Interviewer: The target is the Phage-Barnase-EndoU-ColicinE5/D-RelE like nuclease 3 domain-containing protein from Eubacterium.

Target sequence: MVDFNKMIKAGEYLPEFNLVTQSNLPCGPIYQSKGLRVHIEKRHPDCLAYLPHISEMLEFPDYIGKNPKEPNSIEIVKHYDANIMVAIKLDLKNDYLFIASLYAISDGKLKKHLNSGRLKPVCSLSLDLDAFFEKPYNESIKE

Starting antibody Fv, numbered sequentially along each chain (H: heavy, L: light, target residues unprefixed): VH: QVQLVQSGAELKKPGSSVKVSCKASGYDFTKSYMNWVKQAPGQGLEWIGRIRPYNNEIHYNQDFKDKATLTVDKSTNTAYMELSSLRSEDTAVYYCARSDISSLEDWGQGTLVTVSS VL: DIQMTQSPSTLSASVGDRVTITCKASENIYLNLSWYQQKPGKAPKLLIYGASKLYTGVPSRFSGSGSGTDFTLTISSLQPDDFATYYCGQYTNFKYTFGQGTKVEVK

Folding the sequences together gives this model.
Amino acid sequence: MVDFNKMIKAGEYLPEFNLVTQSNLPCGPIYQSKGLRVHIEKRHPDCLAYLPHISEMLEFPDYIGKNPKEPNSIEIVKHYDANIMVAIKLDLKNDYLFIASLYAISDGKLKKHLNSGRLKPVCSLSLDLDAFFEKPYNESIKE
Amino acid sequence: QVQLVQSGAELKKPGSSVKVSCKASGYDFTKSYMNWVKQAPGQGLEWIGRIRPYNNEIHYNQDFKDKATLTVDKSTNTAYMELSSLRSEDTAVYYCARSDISSLEDWGQGTLVTVSS
Amino acid sequence: DIQMTQSPSTLSASVGDRVTITCKASENIYLNLSWYQQKPGKAPKLLIYGASKLYTGVPSRFSGSGSGTDFTLTISSLQPDDFATYYCGQYTNFKYTFGQGTKVEVK
Repeated sequence: MVDFNKMIKAGEYLPEFNLVTQSNLPCGPIYQSKGLRVHIEKRHPDCLAYLPHISEMLEFPDYIGKNPKEPNSIEIVKHYDANIMVAIKLDLKNDYLFIASLYAISDGKLKKHLNSGRLKPVCSLSLDLDAFFEKPYNESIKE
Repeated sequence: QVQLVQSGAELKKPGSSVKVSCKASGYDFTKSYMNWVKQAPGQGLEWIGRIRPYNNEIHYNQDFKDKATLTVDKSTNTAYMELSSLRSEDTAVYYCARSDISSLEDWGQGTLVTVSS
Repeated sequence: DIQMTQSPSTLSASVGDRVTITCKASENIYLNLSWYQQKPGKAPKLLIYGASKLYTGVPSRFSGSGSGTDFTLTISSLQPDDFATYYCGQYTNFKYTFGQGTKVEVK
């Protein structure tokens, strides 16, 4: 039994995130446990400065994608001084999304993920989604 | 080297508007935030808002959301702040300042806007 | 909104003095605190970021310390160029907030 009063709502998971990543995660709140700071302090101490900015990263990401080896997860990247990746996972038992980790990735790793299609730029996403919903149905698959 | 060069001083009448420019050089204009800060005579610093040209990401201080409009011209690396419906309490020096996360790392020289009848 | 409270508001000092300015945040801001120096008629200038990291070109007599809610700027040996107003500042929850300033003036 999850007590959401003991968790911080970090942001909102939007339907557009599923559309771009071809995922089927529940749209709605993304939670941050109070233990996330301790986890980041232990595993990624140089990223502690970014913790207060998680909501900004979720509302205005630069890239969105998913790790193909991590089912039921989404990742976003915000480009600050460093490329900050925020990993979002589904708690399968309690059916809610949470911030699993926050860490930096190199410019080379970012370029690799963009080239492979693991990450996609959000600027094309927002424009494409608006235009996508205005298009006629004639672009549907022909089975 | 980062440089932020602002437009010159403005003398305005109440009810009019003013558009202050901030021309940037020496960094990737599209991926940093451009902030605007107000300093009324003899007063401290008050943040107005910021804009990031890469994705037109804009954040306003709620106290200024009906006063200030932030825009950019990526072709000239220039940020703009327009102040509308000017009143005497809008008399201040206005600074542009660059940031990546939280620190205002580079500042323009300031633009004095004077609102008088 | 996170309120930033500086003390003192004004400080009289002599060249060579050790100067300490404090800044208190109303909520935990971790290490996300910056210190700025402003001289009359000039733009503010970044001194310290990340609570304790010296910005490029800033003299080593300036230092910052603290985390969470309580932060300190120290000038180890005040120089004539250091008479100025000092501000702390932070950005969280889509808003920059600044302390009210500390004026360091000649004794």

The structures and binding effects discussed here are inferred by computation rather than observed.

What does the first candidate, H:E57->F with H:I101->K, do?

Designer: H:E57 forms a salt bridge with target K78 and rests against F60, close to the like-charged E56. H:I101 sits among Y50, H53 and Y80. The pair gives a large predicted loss, with no reliable pose. Removing a salt bridge and pushing a charge into an aromatic patch could each be costly.

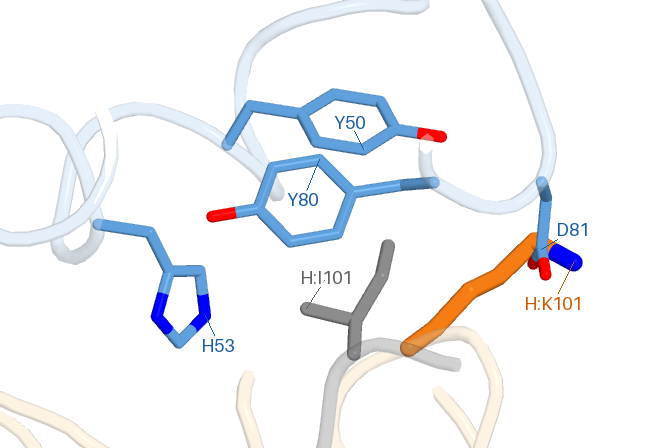
H:I101->K is overlaid on the parent pose near target Y50, H53 and Y80, with the old side chain gray, the new one orange and target residues blue. Throughout, dashed lines are the polar contacts of just the one model drawn; the text goes by what most predictions agree on, which may be fewer bonds.

Interviewer: What about H:Y54->K with H:E57->L?

Designer: Both lie in CDR-H2, where H:Y54 leans on target D62 and H:E57 pairs with K78. This candidate is computed to be strongly unfavorable. It cannot be placed with confidence, but I infer that any attraction between lysine and D62 fails to replace the ring and the acid.

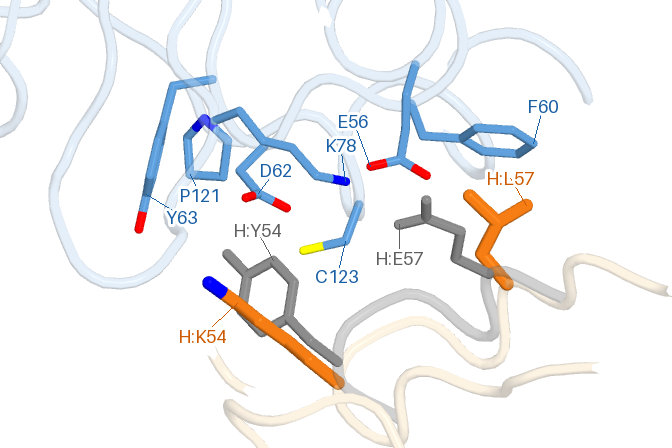
H:E57->L and H:Y54->K are overlaid on the parent pose beside target F60, D62 and K78.

Interviewer: How do H:D100->R and L:F94->L fare?

Designer: H:D100 in CDR-H3 touches target D81 despite their shared charge, and L:F94 in CDR-L3 lies against E56 and F60. The mutations are predicted to weaken binding greatly. Reversing the charge looks sensible on paper, but without a dependable pose, contacts cannot explain the result.

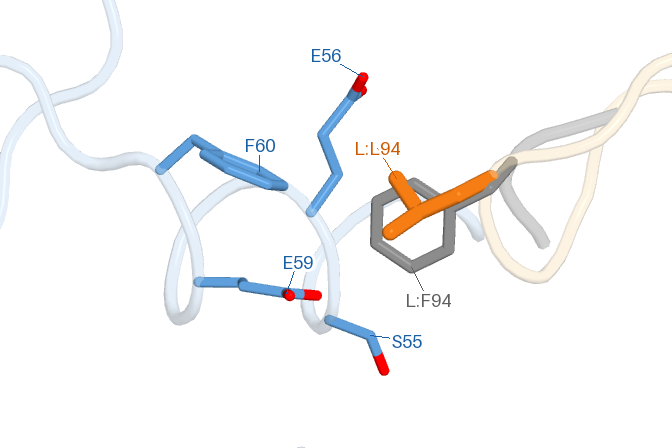
L:F94->L is shown with target S55, E56, E59 and F60.

Interviewer: And L:N32->T with L:T92->S?

Designer: L:N32 in CDR-L1 rests on target P52, which L:T92 in CDR-L3 only grazes. The result is a predicted loss. The new threonine still meets P52, while the serine has no lasting contact, so the fit around that proline may be sensitive to small changes in shape.

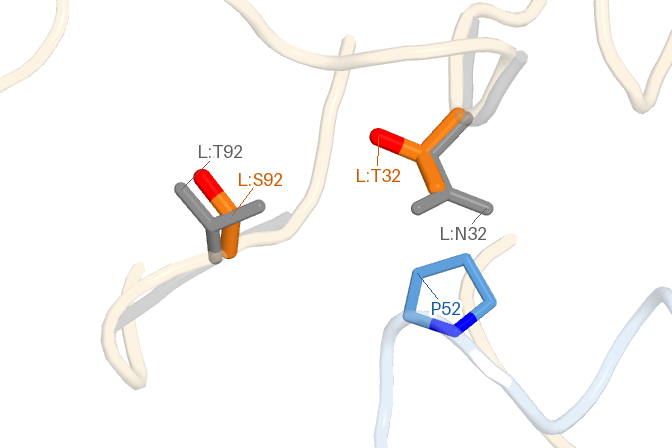
L:N32->T and L:T92->S appear near target P52, with the parent overlaid on the new pose.

Interviewer: Suppose H:Y54->K comes with H:E57->I.

Designer: Again these replace the ring against target D62 and the acid paired with K78. The predicted loss is large, and the pose is uncertain. Isoleucine branches differently from leucine, but neither can form a salt bridge, which may be their shared problem.

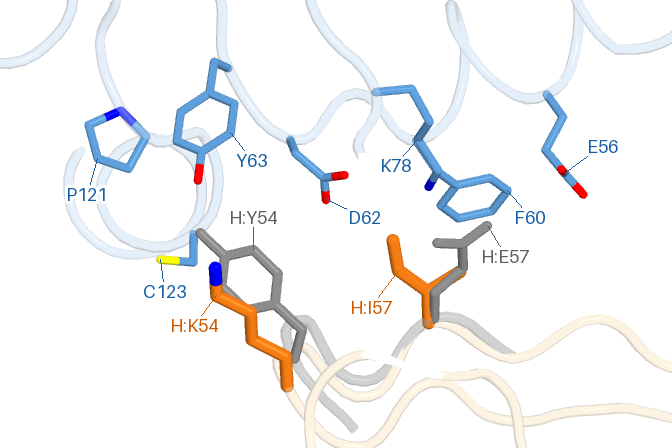
H:E57->I and H:Y54->K are overlaid on the parent pose near target F60, D62 and K78.

Interviewer: What happens with H:Y54->N and L:N32->F?

Designer: The original residues contact target D62 and P52, respectively. The combination is computed to be unfavorable, and no trustworthy pose emerges. One site loses an aromatic surface while the other must accommodate one, and either could be responsible.

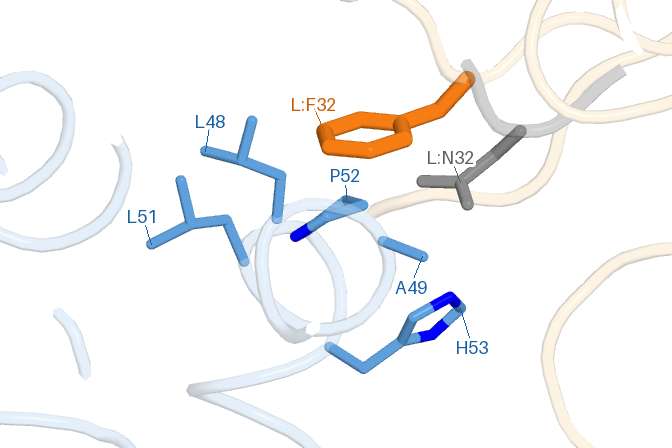
L:N32->F is shown among target A49, P52 and H53.

Interviewer: How about H:Y33->K with L:Y30->Q?

Designer: H:Y33 in CDR-H1 hydrogen-bonds to target K78 and touches Y80, while L:Y30 in CDR-L1 lies on P52. Predicted binding is essentially unchanged, so the parent sequence stays. The lysine only brushes Y80, the glutamine has no stable partner, and H:I101 loses Y80. However, H:E57 is no longer close to the like-charged E56. That relief may offset the losses, or these tyrosines may contribute little.

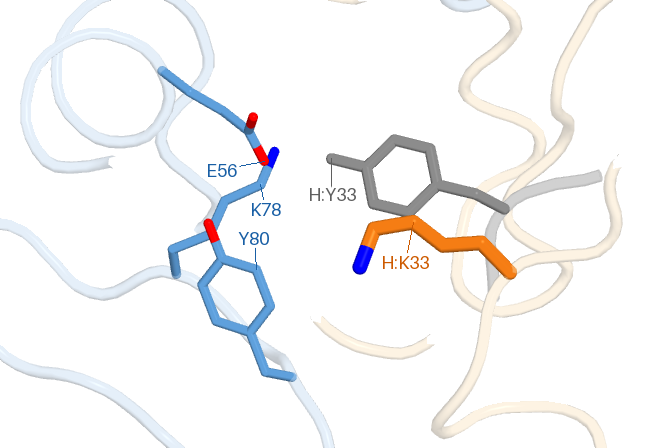
H:Y33->K is shown with target E56, K78 and Y80.

Interviewer: What do L:Y30->E and L:N93->G do?

Designer: L:Y30 rests on target P52, and L:N93 in CDR-L3 has no consistent contact. They give a predicted gain, and both enter the parent sequence. The glutamate keeps the P52 contact and reaches R37, forming a salt bridge. That charge pairing is a plausible cause, although the glycine, which stays off the target, could help the loop adjust.

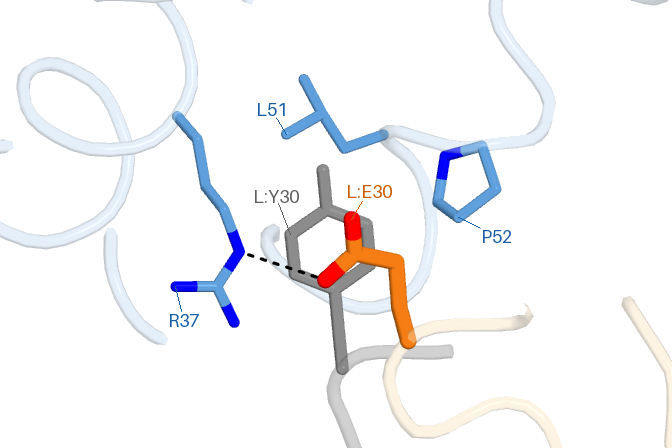
L:Y30->E is shown beside target R37, L51 and P52.

Interviewer: What about L:F94->H alone?

Designer: The phenylalanine lies against target E56 and F60. Replacing it is computed to be about neutral, and the mutation is not kept. Histidine makes no persistent contact, and a hydrogen bond from H:N55 to D62 also disappears. This suggests that the phenylalanine's packing is not essential.

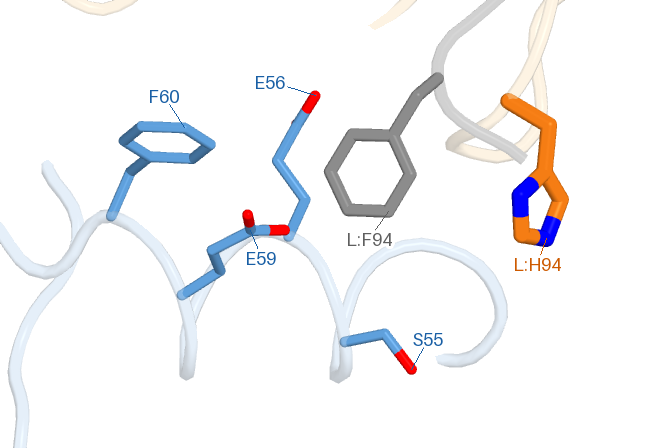
L:F94->H appears with target S55, E56, E59 and F60.

Interviewer: And H:Y54->E with L:F94->W?

Designer: In the current parent sequence, H:Y54 touches target D62 and H79 and hydrogen-bonds to Y63, while L:F94 meets E56 and F60. This candidate is predicted to weaken binding sharply, leaving no credible pose. Glutamate could repel D62, and tryptophan could be too bulky for its site.

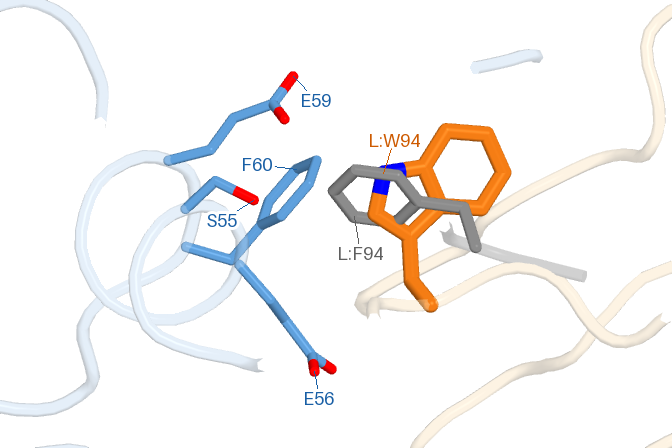
L:F94->W is drawn near target S55, E56, E59 and F60.

Interviewer: What comes of H:E57->W with H:E105->L?

Designer: Each glutamate sits near a target acid, H:E57 by E56 and H:E105, in CDR-H3, by D81. H:E57 also has its K78 salt bridge and F60 contact. The pair is computed to be highly unfavorable, with the pose unresolved. Losing the bridge probably outweighs any relief from repulsion.

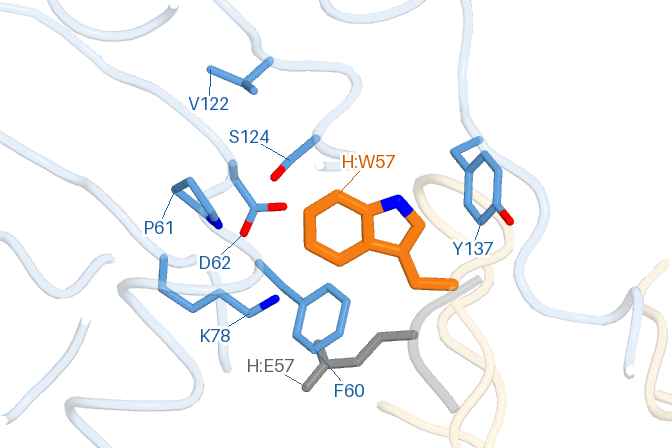
H:E57->W is shown with target F60, D62 and K78.

Interviewer: How do H:S32->Y and H:M34->I compare with the parent sequence?

Designer: Neither original CDR-H1 residue has a steady hold on the target. The mutations are predicted to strengthen binding, and both are carried forward. The tyrosine lies against target D81 and hydrogen-bonds to it, and H:K31 gains a salt bridge there, while the isoleucine stays out of contact. Engaging D81 may outweigh the costs: H:Y33 loses Y80, L:E30 loses P52, and H:E57 comes near the like-charged D62.

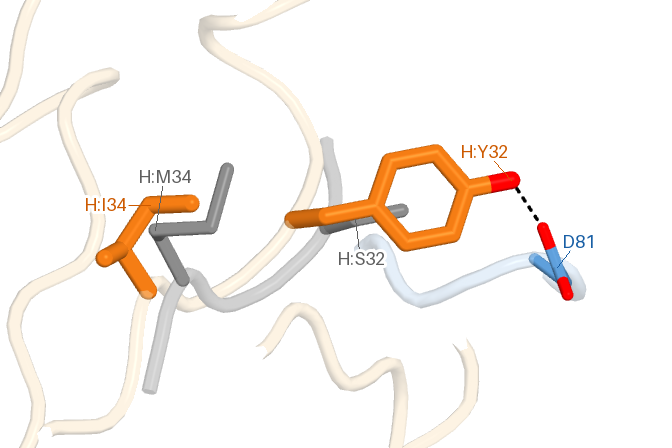
H:S32->Y and H:M34->I are shown with target D81.

Interviewer: What about H:N55->R with H:I101->F?

Designer: H:N55 in CDR-H2 only skims target D62, and H:I101 touches Y50 and H53. This is computed to be favorable, and both join the parent sequence. The arginine forms a salt bridge with D130, lies along V122 and hydrogen-bonds to the P61 backbone. The phenylalanine keeps Y50 and H53 while adding A49, Y80 and D81. A long cation and a broad ring both seem well matched to their sites, though their effects cannot be separated.

Elsewhere, H:Y54 gains C123, L:E30 regains P52, and L:N32 hydrogen-bonds to the A49 backbone, while H:K31 and H:Y32 let go of D81.

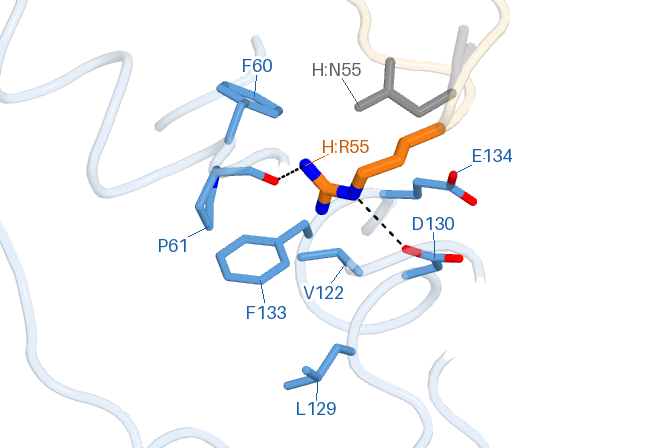
H:N55->R is shown among target P61, V122 and D130.

Interviewer: What follows from H:Y54->R with L:N32->T?

Designer: H:Y54 now contacts target D62 and C123 and hydrogen-bonds to the D62 backbone. L:N32 touches A49 and hydrogen-bonds to its backbone and to H53. The outcome is a predicted loss. The pose shifts, the new arginine pairs with D62, and H:R55 reaches C123, but the threonine merely rests on A49. The added salt bridge apparently cannot repay the lost packing and hydrogen bonds.

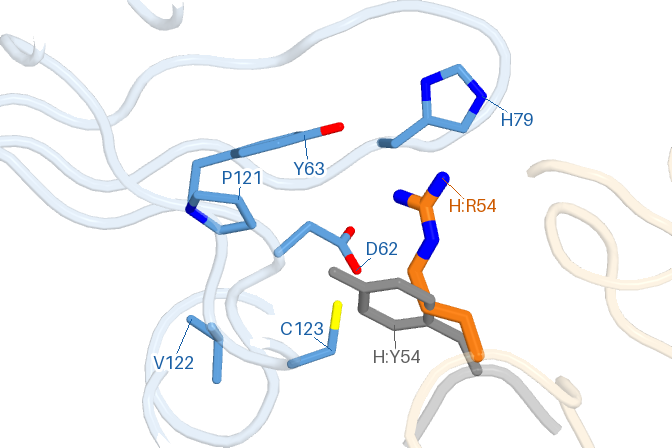
H:Y54->R appears beside target D62, Y63 and C123.

Interviewer: And H:E57->M by itself?

Designer: The glutamate touches target F60 and bridges to K78, with the acids E56 and D62 nearby. This mutation alone brings a large predicted loss and no reliable pose. Methionine is flexible and similar in length, so the missing carboxylate is the likely cause. That also fits the candidates with phenylalanine, leucine, isoleucine or tryptophan here.

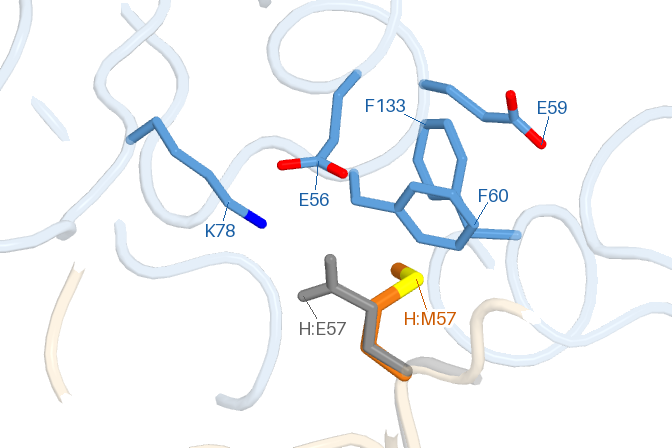
H:E57->M is overlaid on the parent pose near target E56, F60 and K78.

Interviewer: What does L:A51->V do?

Designer: This CDR-L2 alanine has no regular contact with the target. Valine is computed to be favorable and is kept. It makes no steady contact either, and L:N32 stops packing against A49, so the contacts do not explain the gain. An indirect effect on loop shape is possible.

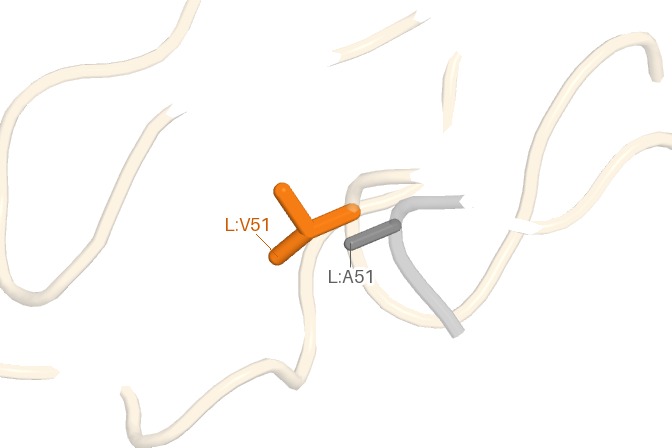
L:A51->V is shown with no target residue near enough to draw.

Interviewer: How about H:S102->D with L:I29->E?

Designer: H:S102 in CDR-H3 grazes target H53, and L:I29 in CDR-L1 grazes P52. The pair is predicted to weaken binding. The aspartate finds no stable partner, and the glutamate only brushes P52. Meanwhile, L:N32 loses its hydrogen bonds to A49 and H53, and L:T92 comes off P52. The new charges may disturb the loops that position those neighbors.

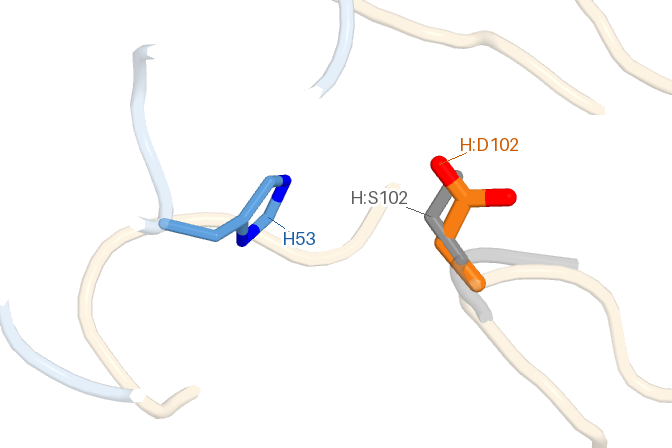
H:S102->D is shown beside target H53.

Interviewer: Which design comes out best overall?

Designer: It carries H:S32->Y, H:M34->I, H:N55->R, H:I101->F, L:Y30->E, L:A51->V and L:N93->G. It shows a large predicted gain over the start, with a confidently modelled interface.

Final sequence: VH: QVQLVQSGAELKKPGSSVKVSCKASGYDFTKYYINWVKQAPGQGLEWIGRIRPYRNEIHYNQDFKDKATLTVDKSTNTAYMELSSLRSEDTAVYYCARSDFSSLEDWGQGTLVTVSS VL: DIQMTQSPSTLSASVGDRVTITCKASENIELNLSWYQQKPGKAPKLLIYGVSKLYTGVPSRFSGSGSGTDFTLTISSLQPDDFATYYCGQYTGFKYTFGQGTKVEVK

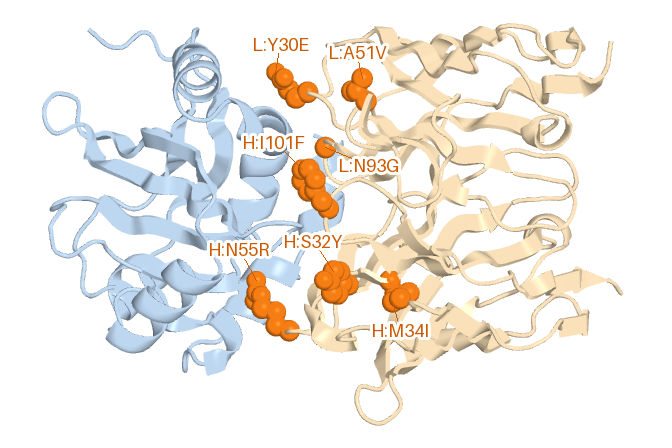
The whole final complex shows the target in pale blue and the binder in pale orange, with side chains that differ from the start as orange spheres.

Interviewer: So what does this target want from a binder?

Designer: The predictions favor matched charges in CDR-H2. The clearest case is glutamate at H:57 facing target K78, accompanied by arginines at H:50, H:52 and H:55 facing E56, D62 and D130. They also favor aromatic packing, with H:F101 against Y50, H53 and Y80, and H:Y54 by C123. On the light chain, they favor an acid at L:30 for R37, asparagine at L:32 for hydrogen bonds to A49 and H53, and valine at L:51 outside the contact surface. L:Y91 engages H53 and E56, though it is never varied, nor are H:R50 and H:R52.

Above all, the predictions argue against hydrophobic replacements at H:57, even with target acids close by. They also discourage replacing H:Y54 or L:N32, putting positive charge at H:100 or H:101, and adding acids at H:102 or L:29. Those warnings, like the preferences at H:55, H:101 and L:30, come from paired mutations, so each position's share remains uncertain.